# Interface mutations in a minibinder against pyridoxamine 5'-phosphate oxidase

The target is a pyridoxamine 5'-phosphate oxidase from the Terrabacteria group, an enzyme of vitamin B6 metabolism.

Target sequence: MGGRSNYSQGELNESDLHPDPSTQLQRWIDAAIAANLPEPLAAALATADAGGAPSVRMVLIRGIGSDGIRFYTNHESRKGRDLAANPRAAISTWWPGLERQVRCSGPVRRLTPVESADYFASRPRESQLGARASRQGEPIAARADLEAALAAESAAHPVDAPVPLPDFWGGYLITPDRWEFWQGRPNRLHDRFEYLPHAGSWEIRRLQP

Starting binder, 71 residues: GGELTEEERKAVERLLKYIKRVAEKYEDVSKEDVKRAYQAVEEAVEEYAGSEEFKEKKEKLVSKVRNILLN

Modelled complex:
Amino acid sequence: MGGRSNYSQGELNESDLHPDPSTQLQRWIDAAIAANLPEPLAAALATADAGGAPSVRMVLIRGIGSDGIRFYTNHESRKGRDLAANPRAAISTWWPGLERQVRCSGPVRRLTPVESADYFASRPRESQLGARASRQGEPIAARADLEAALAAESAAHPVDAPVPLPDFWGGYLITPDRWEFWQGRPNRLHDRFEYLPHAGSWEIRRLQP
Amino acid sequence: GGELTEEERKAVERLLKYIKRVAEKYEDVSKEDVKRAYQAVEEAVEEYAGSEEFKEKKEKLVSKVRNILLN
């Protein structure tokens, strides 16, 4: 294994793949959970502004279904502004303990306030207050000021009353129109498969490594 | 059910460690959902431990735990 990885954790054949790529992603996340890997739901999210300048950061996948992948964030952040101007994104996951990657990309829509409220209401109160207290990406002088903002939110919202969804916070749904599943193999001959839309379903093709 | 094999016990232990890590590190997962995730593991072990079907049931259990904690 020297200074260059020689992958040996498994293989991926045509018969192993689910016809629905969102189900295939769920299976690979579940494999990562079953293997006790750290952060199985973490993904890099790539966005670009109107001029095409890229930006990337880690997000947590918070929903996977046939309609796509959900994540929740402050939509006044850089990623939120990028998606408002350019509603497309790419996602990449990496599970080094299984030598696996998933990549996908497609259009993004902002979830409605109703859709976002259901998810926000399901979060623990402290997380709701934290989401209200922080202006993600904006400078702040010290951690003590952030703690004071949280205390102010807590004081403003009594324990037995609902914490309101902030106007600047909500979900996004990416609906990928292409996917890639990648399994590391020895000698750089990795198993790579692409899903592209075809006839209302998906066409799966092996790609060269 | 019966008793878990060593392989099954290790798989259950890994899943319990995942639930514990989620409970300790993720502020957006409720204590109620963590409790439900542990209960799901407990029930699956009681019902299927030592059965020939435990491998298939284990895979469904991982998915169920993810769904509880993801949502």

The site on the target comprises a helix bearing Gln26, Asp30, Ile33 and Ala34, the following loop from Asn36 to Leu41, and a strand from Ile61 to Ile64. A separate segment contributes Arg123 and Ser127.

All structures here, and all judgments of whether a mutation strengthens, weakens or maintains binding, are computed rather than measured. Each design is made from and compared with the best so far, called the incumbent, and its mutations carry forward only if it takes that place.

## The Asp28 loop and helix 1

Design 1, D28A, is predicted to impair binding. Binder Asp28 forms a salt bridge with target Arg62 and a backbone hydrogen bond to Ser127. The alanine variant cannot be placed reliably on the target, but losing the charge that pairs with Arg62 is a plausible cause.

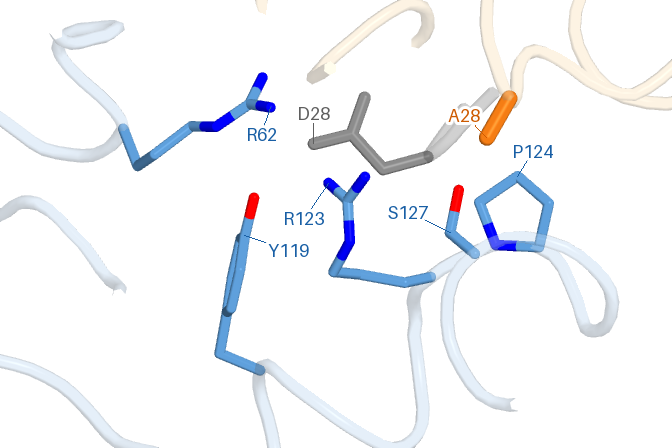
D28A, with the old side chain in gray, the new one in orange, and target residues including Arg62, Arg123 and Ser127 in blue. Here and below, any dashes link polar atoms that lie close in one sampled model; a bond that most other predictions lack is treated as absent in the text.

Design 2, L15A, is strongly disfavored by the calculation. Leu15, in binder helix 1, only grazes target Ile33, and the variant has no dependable binding geometry. So marginal a contact does not explain the result; the leucine may instead support the binder's own fold.

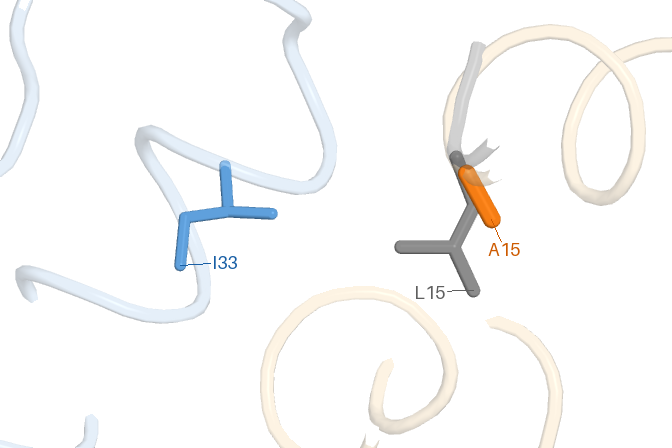
L15A beside target Ile33.

## Helix 3, the C terminus and the contacts around Arg62

Design 3, N71F, is predicted to improve binding and becomes the incumbent. The binder's terminal asparagine only brushes target Arg62 and Ser122, whereas phenylalanine packs against Arg62. An aromatic ring probably offers the long arginine side chain a better surface than a small amide does.

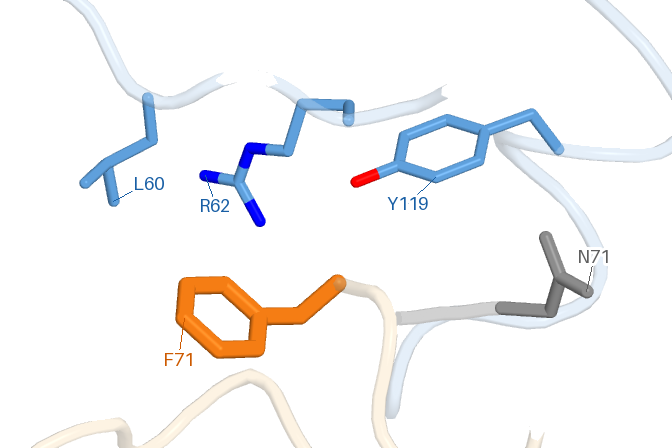
N71F with target Leu60, Arg62 and Tyr119.

Design 4 combines D28E and F71R, and the predicted effect is negative. Both original residues engage target Arg62, Asp28 by a salt bridge and Phe71 by packing, and the new arrangement is uncertain. Glutamate may be too long, or the added arginine may repel Arg62, but the two effects cannot be separated.

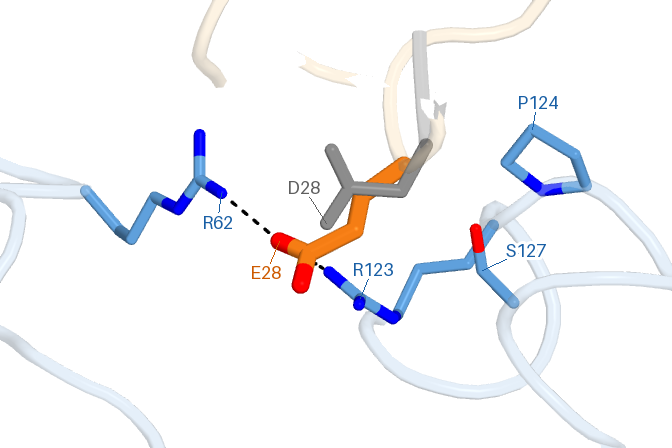
D28E with target Arg62, Arg123, Pro124 and Ser127.

Design 5, L70F, is favored by the calculation and replaces the incumbent. Binder Leu70 lies against target Leu41 and Arg62; Phe70 keeps the Leu41 contact and makes a backbone hydrogen bond to Arg62. Binder Phe71 now reaches target Ile61, although binder Arg66 loses its packing against Asp30. The larger ring may seat the end of helix 3 better on this hydrophobic patch.

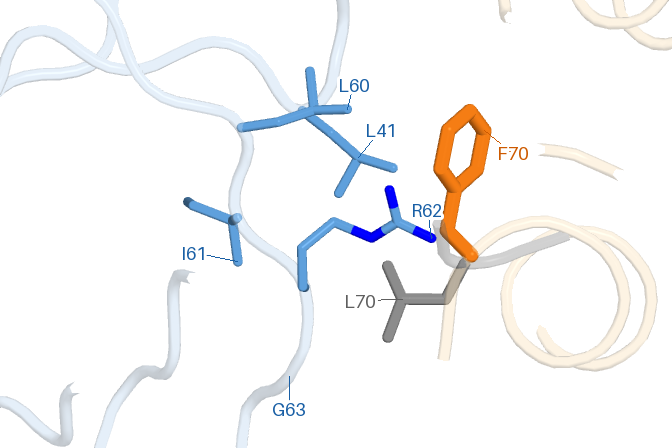
L70F with target Leu41 and Leu60 through Gly63.

Design 6, R66H, is predicted to diminish binding sharply. Binder Arg66 forms a salt bridge with target Asp30 while resting against Ile33. No reliable complex emerges with histidine, which is shorter and mostly neutral, and so probably cannot fill both roles.

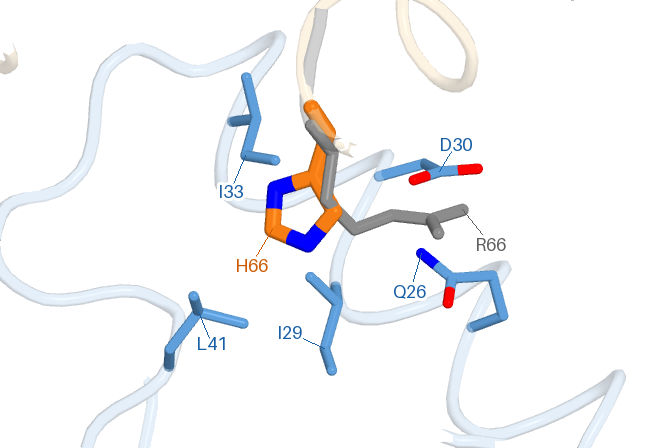
R66H with target Gln26, Asp30 and Ile33.

In design 7, R66K, the predicted effect is also strongly negative. Lysine retains the positive charge, yet the variant's placement is unresolved. Charge alone therefore seems insufficient: engaging target Asp30 and Ile33 may require the reach and broad guanidinium group of arginine.

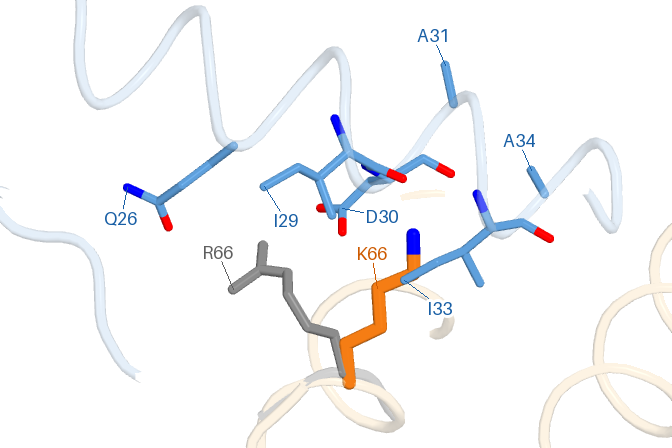
R66K with target Gln26, Asp30, Ile33 and Ala34.

## The Asn36–Leu41 loop and the neighboring strand

Design 8, Y18F, is predicted to boost binding greatly and becomes the incumbent. Like the tyrosine, binder Phe18 packs against target Ile33 and Pro40, but it adds packing and a backbone hydrogen bond with Asn36. Binder Arg21 also gains a hydrogen bond to the Asn36 backbone, while binder Arg14 and Tyr26 lose contact with Asn36 and Leu60, respectively. The tyrosine hydroxyl has no evident partner on the target, so removing it may let helix 1 settle against the loop.

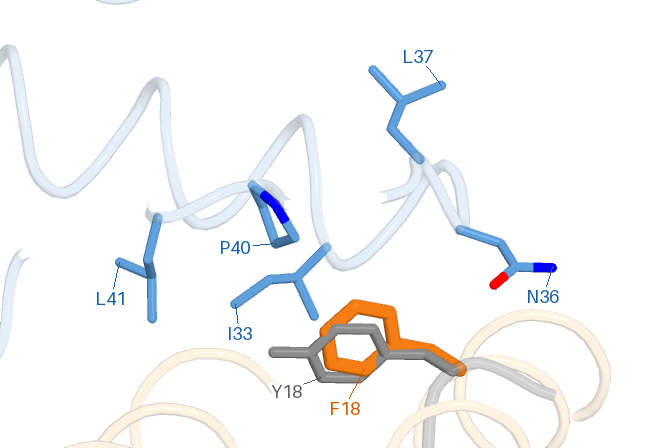
Y18F with target Ile33, Asn36 and Pro40.

Design 9 restores two starting residues, F70L and F71N, and is heavily disfavored by the calculation. Leu70 still meets target Leu41. However, Phe71 by now packs against Leu41 and the strand from Ile61 to Ile64, whereas Asn71 only skims that strand. The new Asn36 contacts of binder Phe18 and Arg21 also disappear. This design alone cannot divide the loss between its mutations.

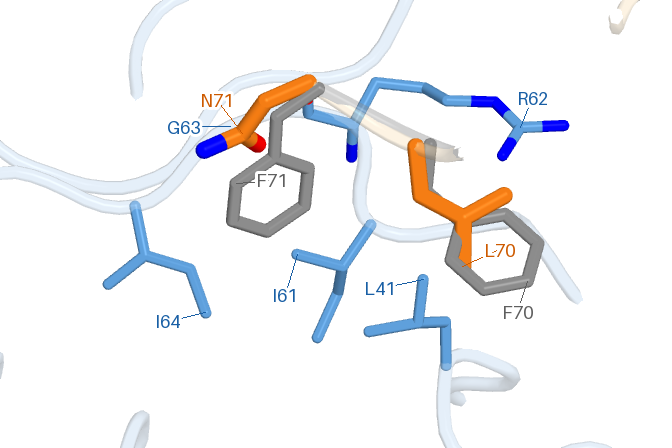
F70L and F71N with target Leu41 and Ile61 through Ile64.

Design 10, F70E, is predicted to impair binding severely. Glutamate makes a backbone hydrogen bond to target Arg62 but gives up the packing against Leu41, and the Asn36 contacts gained in design 8 are again lost. A carboxylate appears ill suited to this nonpolar spot, even with an arginine nearby.

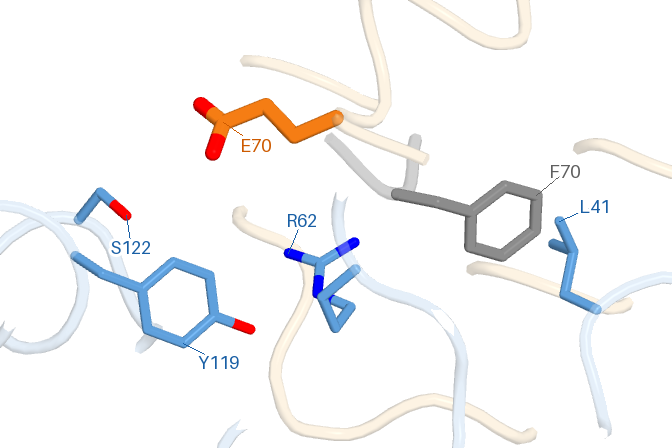
F70E with target Leu41, Arg62, Tyr119 and Ser122.

Design 11, N67D, leaves predicted binding essentially unchanged, and the incumbent stays. Neither side chain has a persistent contact with the target, which fits the neutral result. Binder Arg66 regains packing against target Asp30 without evident benefit.

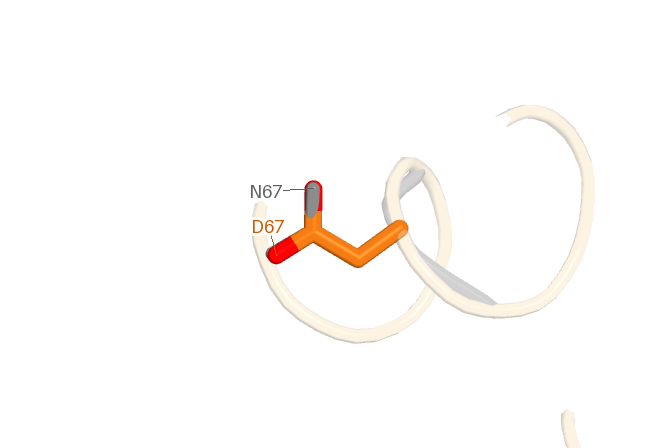
N67D, with no target residue close enough to be drawn.

For design 12, F18W, the predicted effect is negative. Tryptophan keeps the contacts with target Ile33 and Pro40 but loses those with Asn36, and a new salt bridge from binder Lys25 to target Glu39 does not compensate. Taken with the tyrosine result, this suggests that a compact, wholly nonpolar ring fits best.

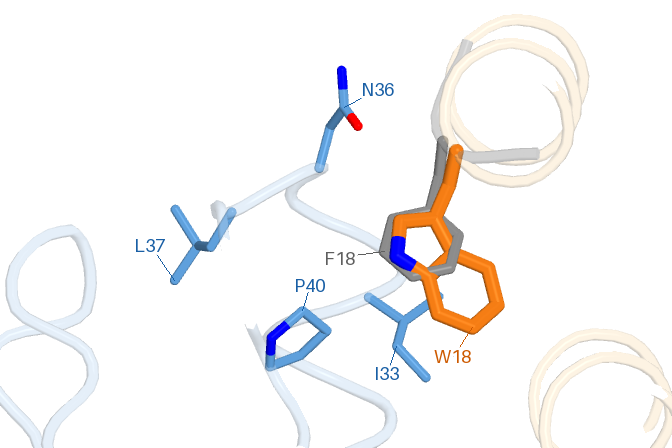
F18W with target Ile33, Asn36, Leu37 and Pro40.

Design 13, F70V, is strongly disfavored by the calculation. Valine still touches target Leu41 and adds Arg62, so its own contacts do not explain the loss. Binder Phe18 and Arg21 again lose their added Asn36 contacts, suggesting that a small residue here shifts the binder. Valine's branched side chain is also generally unfavorable in helices.

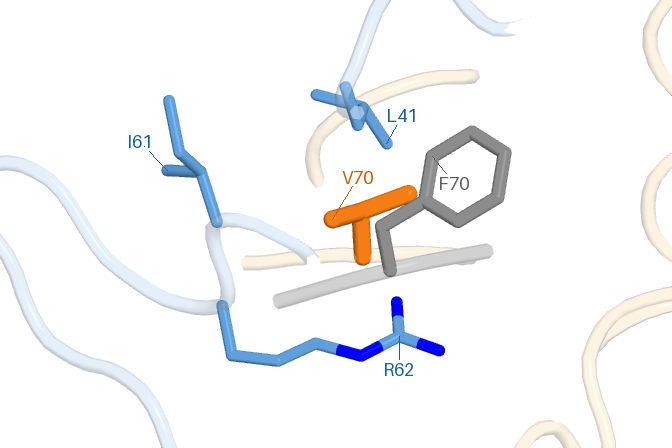
F70V with target Leu41, Ile61 and Arg62.

Design 14, R21S, is predicted to diminish binding. Binder Arg21 lies against target Asn36 and hydrogen-bonds to its side chain and to the backbone of Asn36 and Leu37. Serine scarcely reaches Asn36 and is probably too short to sustain this network.

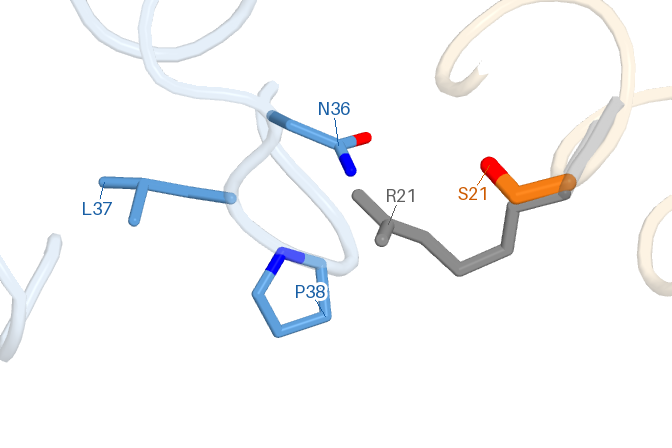
R21S with target Asn36, Leu37 and Pro38.

Design 15 makes F70L alone, with a negative predicted effect. Leucine keeps target Leu41 and adds Ile33 and a backbone hydrogen bond to Arg62, while binder Arg21 and Asp28 gain contacts with Pro38 and Arg123, respectively. These gains do not account for the outcome, although it agrees with design 5. The penalty is milder than in design 9, implying that losing Phe71 contributes there.

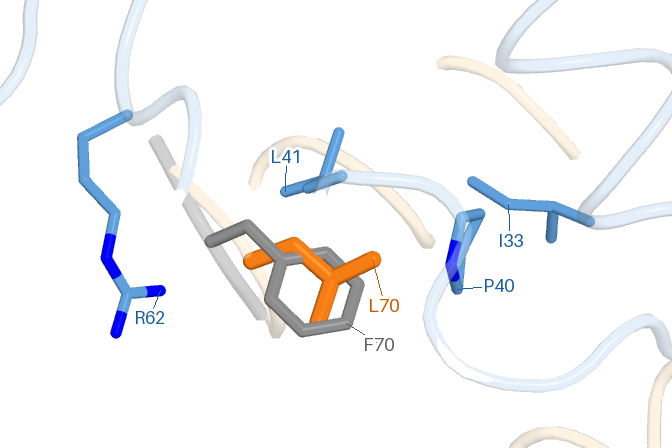
F70L with target Ile33, Pro40, Leu41 and Arg62.

## The basic patch and the interface rim

Design 16, D28K, is predicted to impair binding greatly. In the incumbent, Asp28 pairs with target Arg62 and makes a backbone hydrogen bond to Arg123. The lysine variant yields no trustworthy model of the complex. Repulsion from these arginines would explain why reversing the charge appears costlier than removing it.

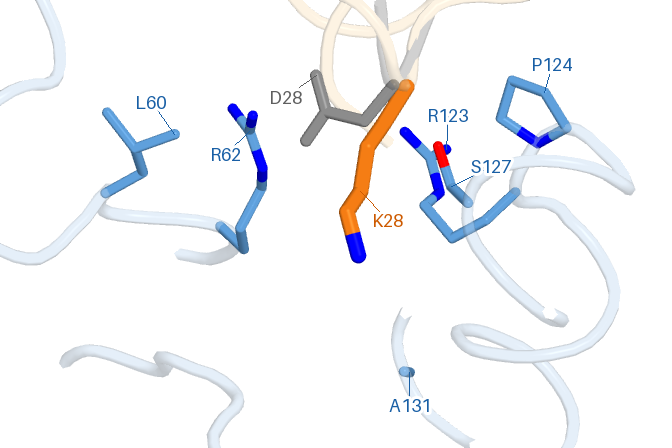
D28K with target Arg62, Arg123 and Ser127.

Design 17, combining K58F and N67D, is favored by the calculation and becomes the incumbent. Binder Lys58 has no lasting target contact, Phe58 lightly touches target Ala34, and position 67 remains unengaged. Elsewhere, binder Asp28 gains a salt bridge with target Arg123, and binder Glu27 loses its backbone hydrogen bond to Ser127. Because N67D alone is neutral, K58F probably drives the gain, by itself or with Asp67, though its faint contact offers little explanation.

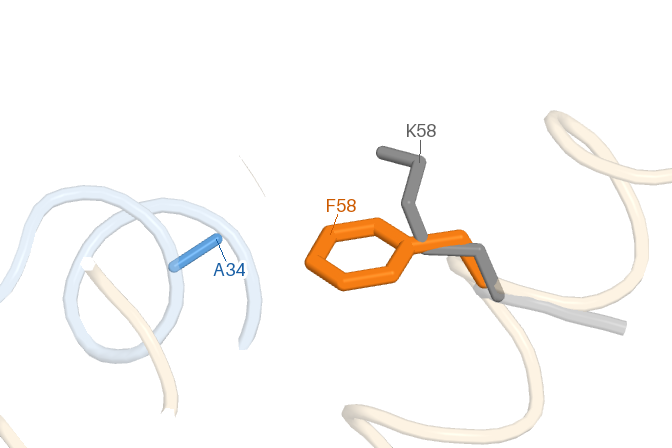
K58F beside target Ala34.

## The interface as a whole

Design 17 is the best overall. It carries Y18F, K58F, N67D, L70F and N71F, and is predicted to bind far better than the starting binder, with a confidently modelled interface.

Final sequence: GGELTEEERKAVERLLKFIKRVAEKYEDVSKEDVKRAYQAVEEAVEEYAGSEEFKEKFEKLVSKVRDILFF

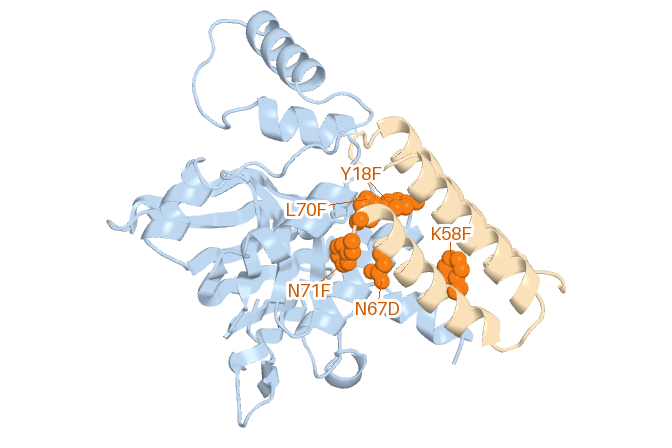
The final complex, with the target in pale blue, the binder in pale orange, and side chains that differ from the start as orange spheres.

The predictions favor phenylalanine on the target's nonpolar surfaces: binder position 18 against Ile33 and Pro40 beside Asn36, position 70 against Leu41, and position 71 along Leu41 and the Ile61–Ile64 strand. Around these rings they favor specific polar partners: Asp28 for target Arg62 and Arg123, Arg66 for target Asp30, and Arg21 for the Asn36 loop. Binder Leu15 appears worth keeping despite its minimal contact. Phenylalanine at 58 probably helps, while position 67 accepts asparagine or aspartate.

The calculations argue against removing or reversing the charge at binder position 28, replacing Arg66 with lysine or histidine, and shortening Arg21 to serine. They also disfavor tyrosine or tryptophan at 18, asparagine at 71, and leucine or especially valine or glutamate at 70.